Client: The target is a clostridial ATP-dependent DNA helicase, possibly just one domain of it: MERKKVINFSNRFFSNLEQFGLDFNKAKQNILSHIEEKEKDLSLDKRMVFYTPYIEDGKKYMLAGFVTKKEKSIFIEANSIWDKGFNPEDIIVTETNIRIIK

The starting antibody Fv is: VH: EVQLVESGGGLVQPGGSLRLSCAASGFTVSDYSIHWVRQAPGKGLEWVAYINLKQGKTDYADSVKGRFTISADTSKNTAYLQMNSLRAEDTAVYYCARSVVNIDSPLVGFLDYWGQGTLVTVSS VL: DIQMTQSPSSLSASVGDRVTITCRASQDIYSQLAWYQQKPGKAPKLLIYSASNLASGVPSRFSGSGSGTDFTLTISSLQPEDFATYYCQQALSRPYTFGQGTKVEIK

In silico complex, binder last:
């Protein structure tokens, strides 16, 4: 089954892009690819937290947000970008309020 | 008081070079991105280039890629636009403008202060 | 590149009129739109950022609305000092393109 992906971005995410000088299209595609790769790990009708590693110009970032899988669609809310205070190996897709290292 | 002052415009022949300066005062350029925007006589605004000083990143409009180079000297609080291989279609008033990159400001990414511009005329 | 199309290209209105200028993006730019005012011989001035937020020192008769691809700048009661050209600009993706401008003339 092919699900339609709908992605929205918070004002904080746009501010982080400008703060770090990052390319919107590359960041957007990174999120979409990560969610597609992790689609089987998503619980139906549950709002889950995602974190995905992102590399631009040799620097590492974490893109973070929320994802909700529905029968015919996946809704993605890109929330923030971090350049510090994370472990790149802790990238997981979790239920709301819980981070689970897989 | 925030000010941006462009200088270095003038008359130049096609194929020539010119360096524009954008001297900033009233703020520290390392907390901002500096943009160049040009306006041909009687025409609209065209984004040309930017530099994100803290991240050391630059980007250019396709119309100037390979010919123009943006740079900055933070010790002089000044940005520069080196323009090479100039063409008649580069004739314009060149503005420098800043955008906030500090996430604490609601104006992040938008051009909140502009200089008064410097005219570049490329003519035989 | 994202294309920005303004409408109308010019208009004439009387003092006190409500003026509406539209800006259309060639793709979804979410809320990443700014409006600028430029008077003859002067640099542009930021009016609206993030589609709907009024910049500091800008009179409250100016407002912005819209998201996605369709955006509007409204002047609720046109004043003589509002004679200018207005530009929209998308701030989502480089190159940060402008609309072609809308010239507002006072009758």
């Amino acid at each position: 089954m092919e699900r339609k992906k709908v992605i929205n971005f918070s004002n904080r995410f746009f501010s982080n892009l400008e703060q770090f000088g990052l390319d919107f299209n590359k960041a957007k595609q990174n999120i979409l690819s990560h969610i597609e790769e992790k689609e089987k790990d998503l619980s139906l009708d549950k709002r889950m937290v995602f974190y995905t590693p992102y590399i631009e110009d040799g620097k590492k970032y974490m893109l973070a947000g929320f994802v909700t899988k529905k029968e015919k669609s996946i809704f993605i809310e890109a929330n923030s970008i971090w350049d510090k205070g994370f472990n790149p190996e802790d990238i997981i897709v979790t239920e709301t309020n819980i981070r689970i290292i897989k | 008081e925030v000010q941006l002052v462009e200088s270095g415009g003038g008359l130049v022949q096609p194929g020539g070079s010119l360096r524009l300066s954008c001297a900033a005062s009233g703020f520290t350029v390392s907390d901002y991105s500096i943009h160049w925007v040009r306006q041909a006589p009687g025409k609209g605004l065209e984004w040309v280039a930017y530099i994100n000083l803290k991240q050391g990143k630059t980007d250019y409009a396709d119309s100037v890629k390979g010919r123009f180079t943006i740079s900055a000297d933070t010790s002089k609080n000044t940005a520069y636009l080196q323009m090479n291989s100039l063409r008649a279609e580069d004739t314009a008033v060149y503005y420098c403008a800043r955008s906030v990159v500090n996430i604490d400001s609601p104006l992040v990414g938008f051009l909140d202060y502009w200089g008064q511009g410097t005219l570049v005329t490329v003519s035989s | 590149d994202i294309q920005m199309t303004q409408s109308p290209s010019s208009l004439s209105a009387s003092v006190g009129d409500r003026v509406t200028i539209t800006c259309r993006a060639s793709q979804d730019i979410y809320s990443q739109l700014a409006w600028y005012q430029q008077k003859p011989g002067k640099a542009p001035k930021l009016l609206i950022y993030s589609a709907s937020n009024l910049a500091s020192g800008v009179p409250s008769r100016f407002s912005g609305s819209g998201s996605g691809t369709d955006f509007t700048l409204t002047i609720s009661s046109l004043q003589p000092e509002d004679f200018a050209t207005y530009y929209c600009q998308q701030a989502l993706s480089r190159p940060y393109t402008f609309g072609q401008g809308t010239k507002v003339e006072i009758k």

How does it sit?

Consultant: All structures and binding changes here are computed, and no measurement confirms them. Numbering runs sequentially along each chain; residues marked heavy or light are the antibody's, and the rest are the target's.

The Fv covers a mostly helical patch. Light Tyr30, Gln32 and Leu92 rest against an aromatic cluster of Phe9, Phe14 and Phe24. Light Tyr96 hydrogen-bonds to Glu18, and light Ser93 to Asn25. Heavy Val108 lies against Ser15 and Glu18, heavy Asn52 bonds to the Glu18 backbone, heavy Gln55 meets Phe20, and heavy Lys57 pairs with Glu56 and Asp57. This is our first template, the best design so far, on which mutations are made and judged.

Client: Take heavy K57Y+I103W. The lysine touches Gly21 besides its salt bridges; the isoleucine grazes Arg12, Ser15, Asn16 and Gln19. This would impair recognition: true?

Consultant: True, predicted recognition is badly impaired, and no reliable pose emerges. Lost charge pairing or tryptophan's bulk could be responsible.

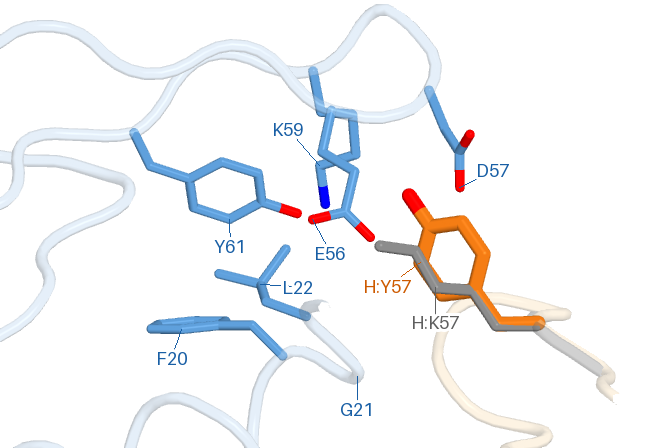
Heavy K57Y overlaid on the earlier pose near Gly21, Glu56 and Asp57, with the old side chain gray, the new orange and target residues blue. In every panel, a dashed line is a polar contact in that particular model; the text counts only contacts that most of the models share.

Client: Light Ser31, in CDR-L1, brushes Asn11 and Phe14. Which way does affinity move with S31V?

Consultant: Downward, in the prediction. Valine makes no lasting contact, although heavy Ile103 settles against Ser15 and Gln19. A small polar residue may suit this edge better.

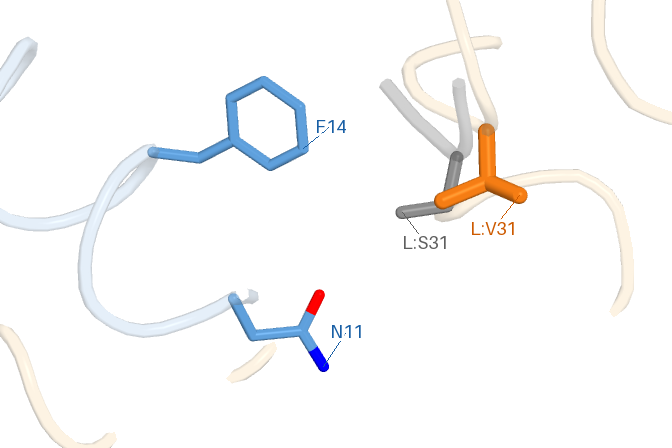
Light S31V beside Asn11 and Phe14.

Client: Heavy His35 has no stable target contact, while light Tyr30 touches all three clustered phenylalanines. What's the effect of heavy H35D + light Y30A?

Consultant: Negative, and strongly so as modelled, with no trustworthy pose. Alanine removes a large contact surface and aspartate may disturb the antibody's interior, but their effects can't be separated.

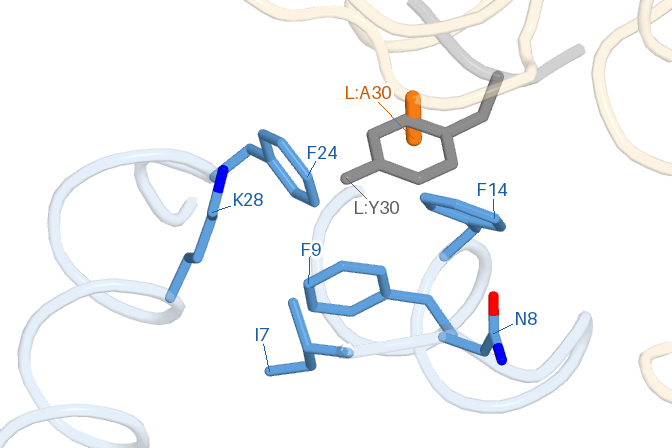
Light Y30A near Phe9, Phe14 and Phe24.

Client: Is heavy V108L, at the CDR-H3 contact with Ser15 and Glu18, a gain-of-affinity mutation?

Consultant: No, it reduces predicted affinity. Leucine keeps the same partners, so contacts don't explain the drop. Perhaps the shorter valine fits the helix better.

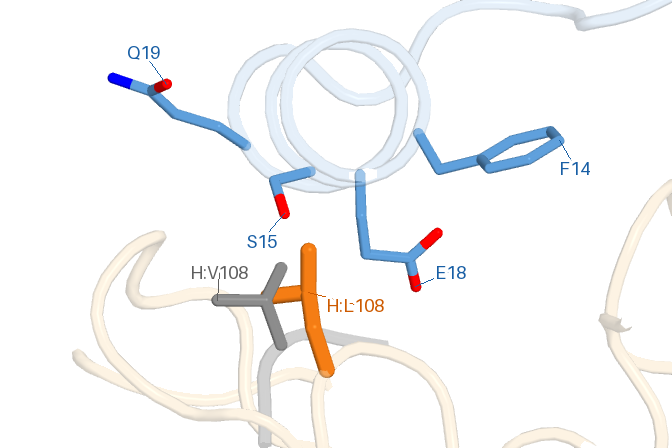
Heavy V108L against Ser15 and Glu18.

Client: Light Y30L, replacing the ring against Phe9, Phe14 and Phe24: good idea or bad for binding?

Consultant: Bad idea; computed binding drops. Leucine reaches all three, and heavy Val101, Asn102 and Asn52 even add contacts around Glu18 and Gln19. A flat aromatic ring probably fits among phenylalanines better than a branched chain.

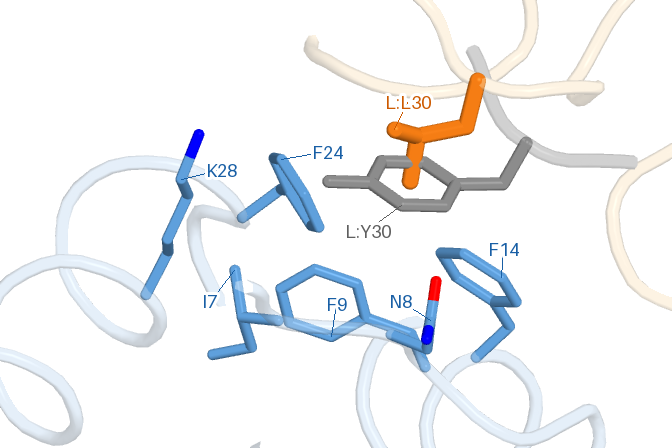
Light Y30L among Phe9, Phe14 and Phe24.

Client: Heavy Asn52, in CDR-H2, bonds to the Glu18 backbone. N52W would impair recognition: true?

Consultant: True, predicted recognition suffers greatly, and the complex can't be placed with confidence. Tryptophan is probably too large so close to the target's backbone.

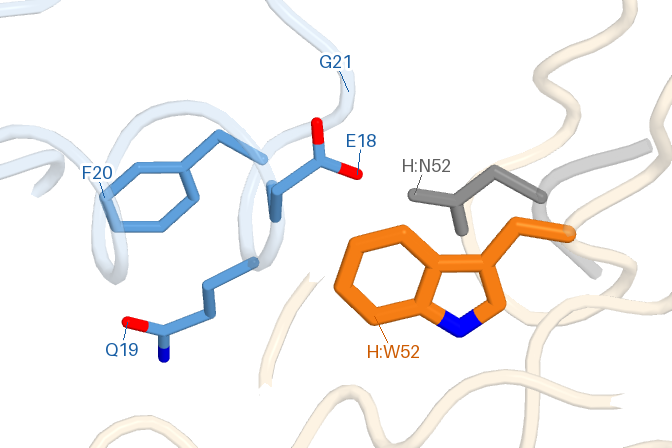
Heavy N52W beside Glu18, Gln19, Phe20 and Gly21.

Client: Light Ser93, in CDR-L3, hydrogen-bonds to Asn25. Where does affinity go with S93H?

Consultant: Down, by prediction. Histidine keeps that bond, leans on Asn25 and adds a bond to Asp23, while heavy Ile103 reaches Arg12. These gains leave the decline unexplained.

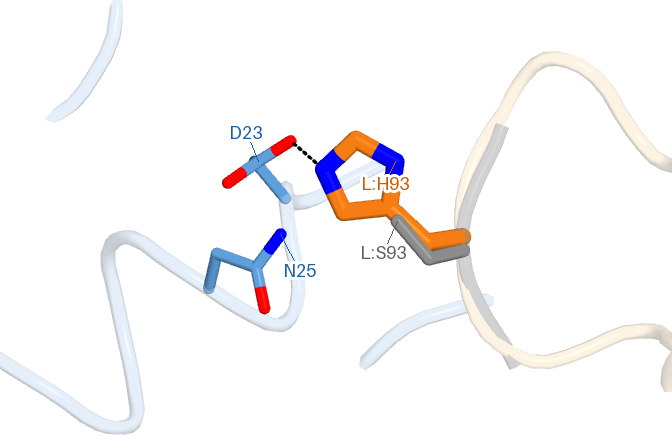
Light S93H with Asp23 and Asn25.

Client: Heavy Gly109, in CDR-H3, only skims Glu18. A verdict on the effect of G109Q?

Consultant: Negative, as computed. Glutamine bonds to Glu18, as does heavy Ser33, and other heavy contacts form nearby, but light Tyr96 loses its bond to Glu18. The new side chain may displace a better partner.

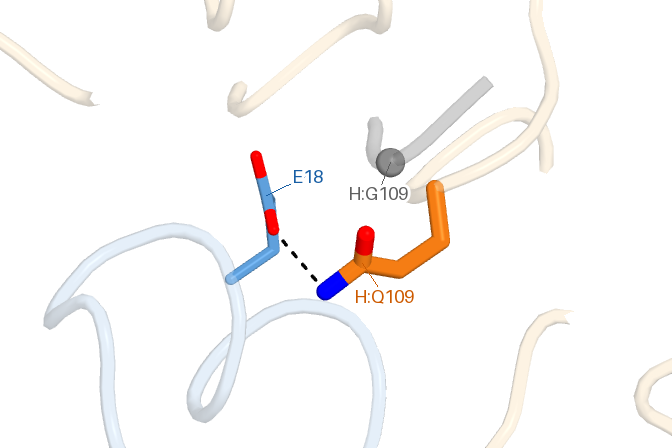
Heavy G109Q next to Glu18.

Client: Heavy Ile103 sits loosely over Arg12, Ser15, Asn16 and Gln19. Does I103P gain affinity?

Consultant: Yes, predicted affinity improves, and this becomes the template. Proline nestles against Ser15 and Gln19. Its ring restricts the backbone, which may hold CDR-H3 in a shape that matches the helix.

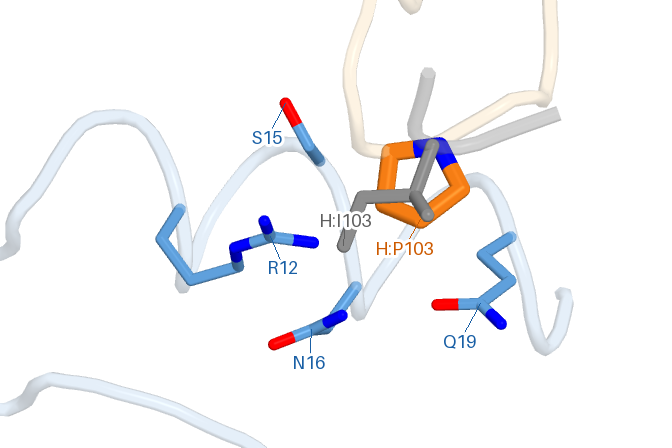
Heavy I103P facing Arg12, Ser15, Asn16 and Gln19.

Client: Heavy Val101 is in marginal contact with Ser15, Glu18 and Gln19. Is V101I a good or bad idea?

Consultant: Neither, really. Modelled binding holds about steady, so valine stays. Isoleucine only grazes Glu18 and Gln19, so its extra carbon apparently finds little to do.

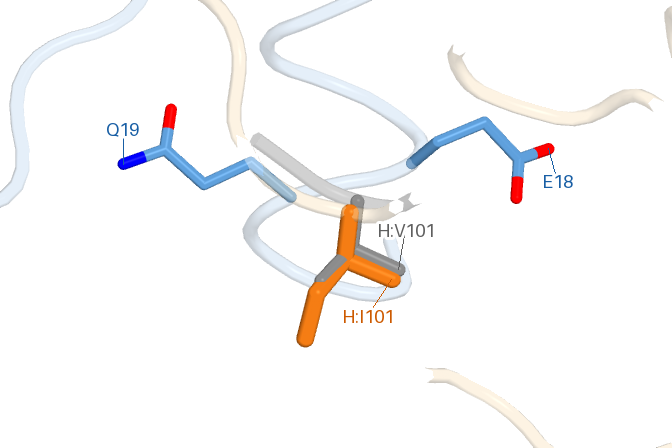
Heavy V101I near Glu18 and Gln19.

Client: In this template heavy Asn52 bonds to the backbone of both Glu18 and Gln19. N52L would impair recognition: true?

Consultant: Not true; predicted recognition improves, and the template takes the leucine. It lightly touches the stretch from Glu18 to Gly21. Heavy Lys57 gains a bond to the Gly21 backbone, while light Ser93 loses its bond to Asn25. Asparagine's bonds evidently aren't essential; a medium nonpolar residue may let the loop settle where tryptophan would crowd it.

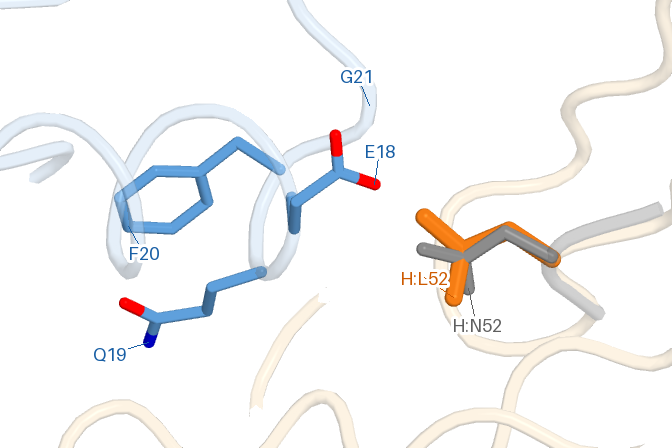
Heavy N52L alongside Glu18, Gln19, Phe20 and Gly21.

Client: Heavy Gln55, in CDR-H2, rests on Phe20. Which direction does affinity take with Q55V?

Consultant: Nowhere much; the prediction stays put, as does the template. Valine still meets Phe20 and makes a backbone bond to Lys59, and heavy Leu52 closes on Phe20. Either side chain seems able to cover that ring.

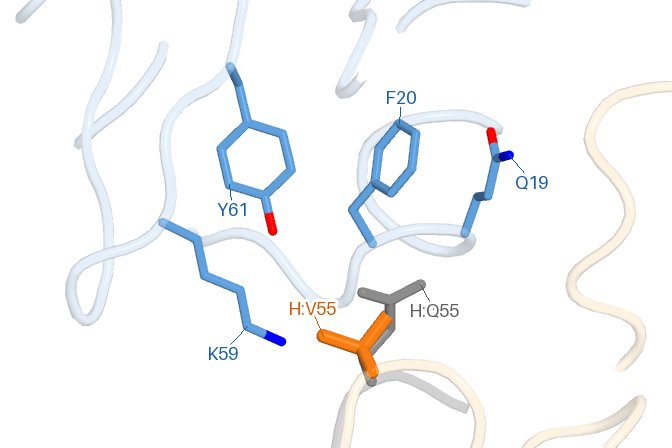
Heavy Q55V near Phe20 and Lys59.

Client: Light Arg94 brushes Gly21 and Leu22, and light Tyr96 bonds to Glu18. R94F+Y96F?

Consultant: Negative. Predicted binding falls sharply, with no dependable pose. Phenylalanine lacks the hydroxyl that bonds to Glu18, but losing the arginine could matter as much.

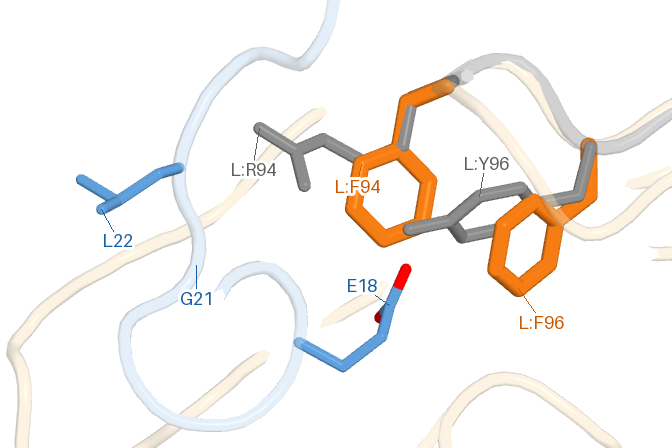
Light R94F+Y96F overlaid on the earlier pose near Glu18, Gly21 and Leu22.

Client: Heavy Gln55 touches Phe20, and heavy Pro103 now touches Arg12, Ser15 and Gln19. Is Q55W+P103I a gain in affinity?

Consultant: No, it greatly reduces computed affinity. Tryptophan keeps Phe20 and bonds to the Gln19 backbone, but isoleucine holds only Gln19. Undoing the proline probably contributes; tryptophan's share is unknown.

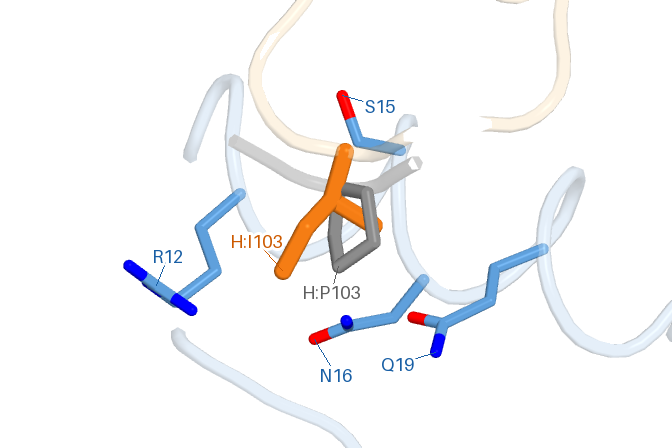
Heavy P103I facing Arg12, Ser15, Asn16 and Gln19.

Client: Heavy Ser105 just reaches Ser15. S105V: good idea or bad?

Consultant: Neither. Predicted binding is about level, and serine stays. Valine is equally peripheral, so this part of CDR-H3 seems to contribute little directly.

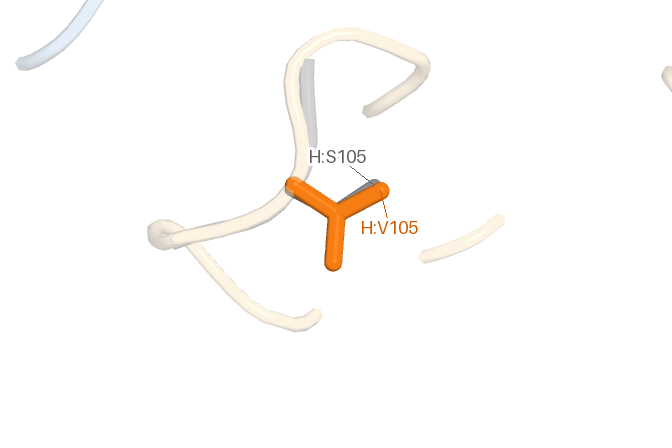
Heavy S105V, with no target residue close enough to draw.

Client: Heavy Gln55 lies against Phe20, and light Gln32 against Phe14. Heavy Q55V + light Q32R would impair recognition: true?

Consultant: Not true; modelled recognition improves, and both mutations enter the template. Each new residue keeps its predecessor's partner. Since Q55V alone was neutral, the arginine probably supplies the gain, possibly through attraction between its positive charge and the Phe14 ring, though the pair may cooperate.

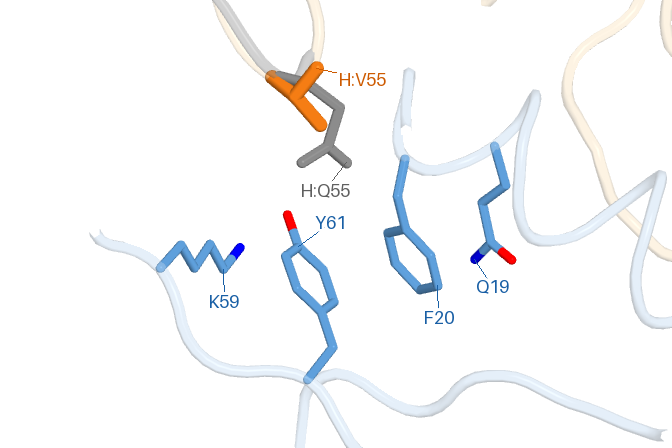
Heavy Q55V beside Gln19, Phe20 and Lys59.

Client: Light Leu92 contacts Phe14 and Phe24, and light Arg94 now bonds to the Gly21 backbone. Which way does affinity move with L92A+R94K?

Consultant: Downward, as predicted. Alanine hardly reaches either ring, and lysine trades the backbone bond for a salt bridge with Glu18. Light Ser93 picks up Phe24, but heavy Lys57 no longer rests on Gly21. Thinner hydrophobic packing is a plausible cause, though neither mutation is isolated.

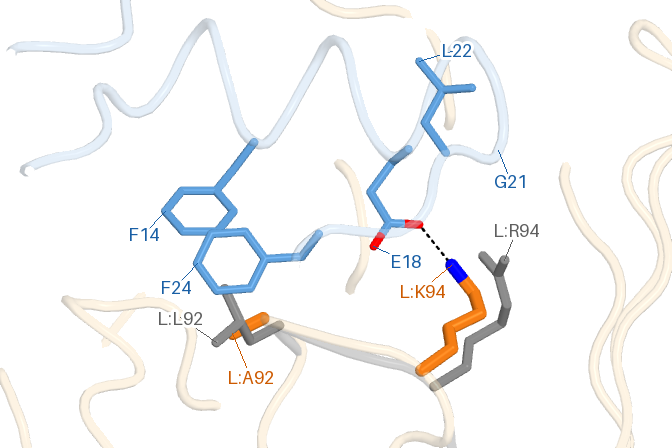
Light L92A+R94K near Phe14, Glu18, Gly21 and Phe24.

Client: Which design comes out best overall?

Consultant: The one carrying heavy N52L+Q55V+I103P and light Q32R. Its predicted binding is far better than the start's, with a confidently modelled interface that also includes a salt bridge from heavy Asp104 to Arg12. Its sequence is: VH: EVQLVESGGGLVQPGGSLRLSCAASGFTVSDYSIHWVRQAPGKGLEWVAYILLKVGKTDYADSVKGRFTISADTSKNTAYLQMNSLRAEDTAVYYCARSVVNPDSPLVGFLDYWGQGTLVTVSS VL: DIQMTQSPSSLSASVGDRVTITCRASQDIYSRLAWYQQKPGKAPKLLIYSASNLASGVPSRFSGSGSGTDFTLTISSLQPEDFATYYCQQALSRPYTFGQGTKVEIK

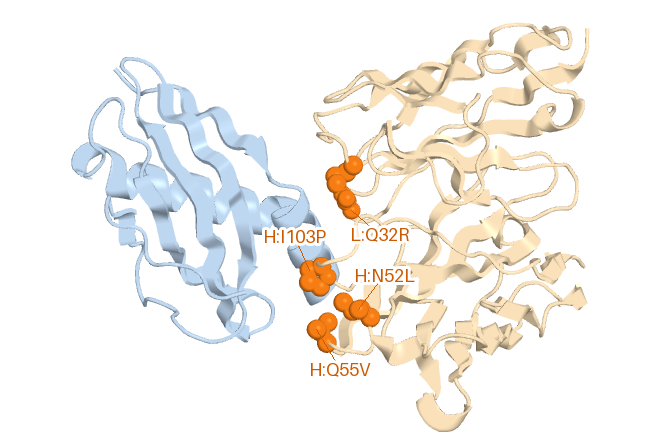
The final complex, with the target pale blue, the antibody pale orange and the side chains changed from the start as orange spheres.

Client: So what does this target want from a binder?

Consultant: The predictions favor broad cover of the phenylalanine cluster: an aromatic at light 30, probably arginine at light 32, and probably a full-sized hydrophobe at light 92. Along the helix they favor compact residues, with proline at heavy 103, valine at heavy 108 and glycine at heavy 109, plus leucine at heavy 52 near Phe20.

The best model also keeps heavy Lys57 at Glu56 and Asp57, light Tyr96 at Glu18, and light Arg94 at Gly21, though these were only changed alongside other mutations. Heavy 101 and 105 tolerate modest swaps, and heavy 55 accepts valine.

The predictions argue against tryptophan at heavy 52 and against the larger residues tried at heavy 108 and 109 and light 31 and 93. Added hydrogen bonds alone are a poor guide here, since several designs gain them and still lose predicted affinity.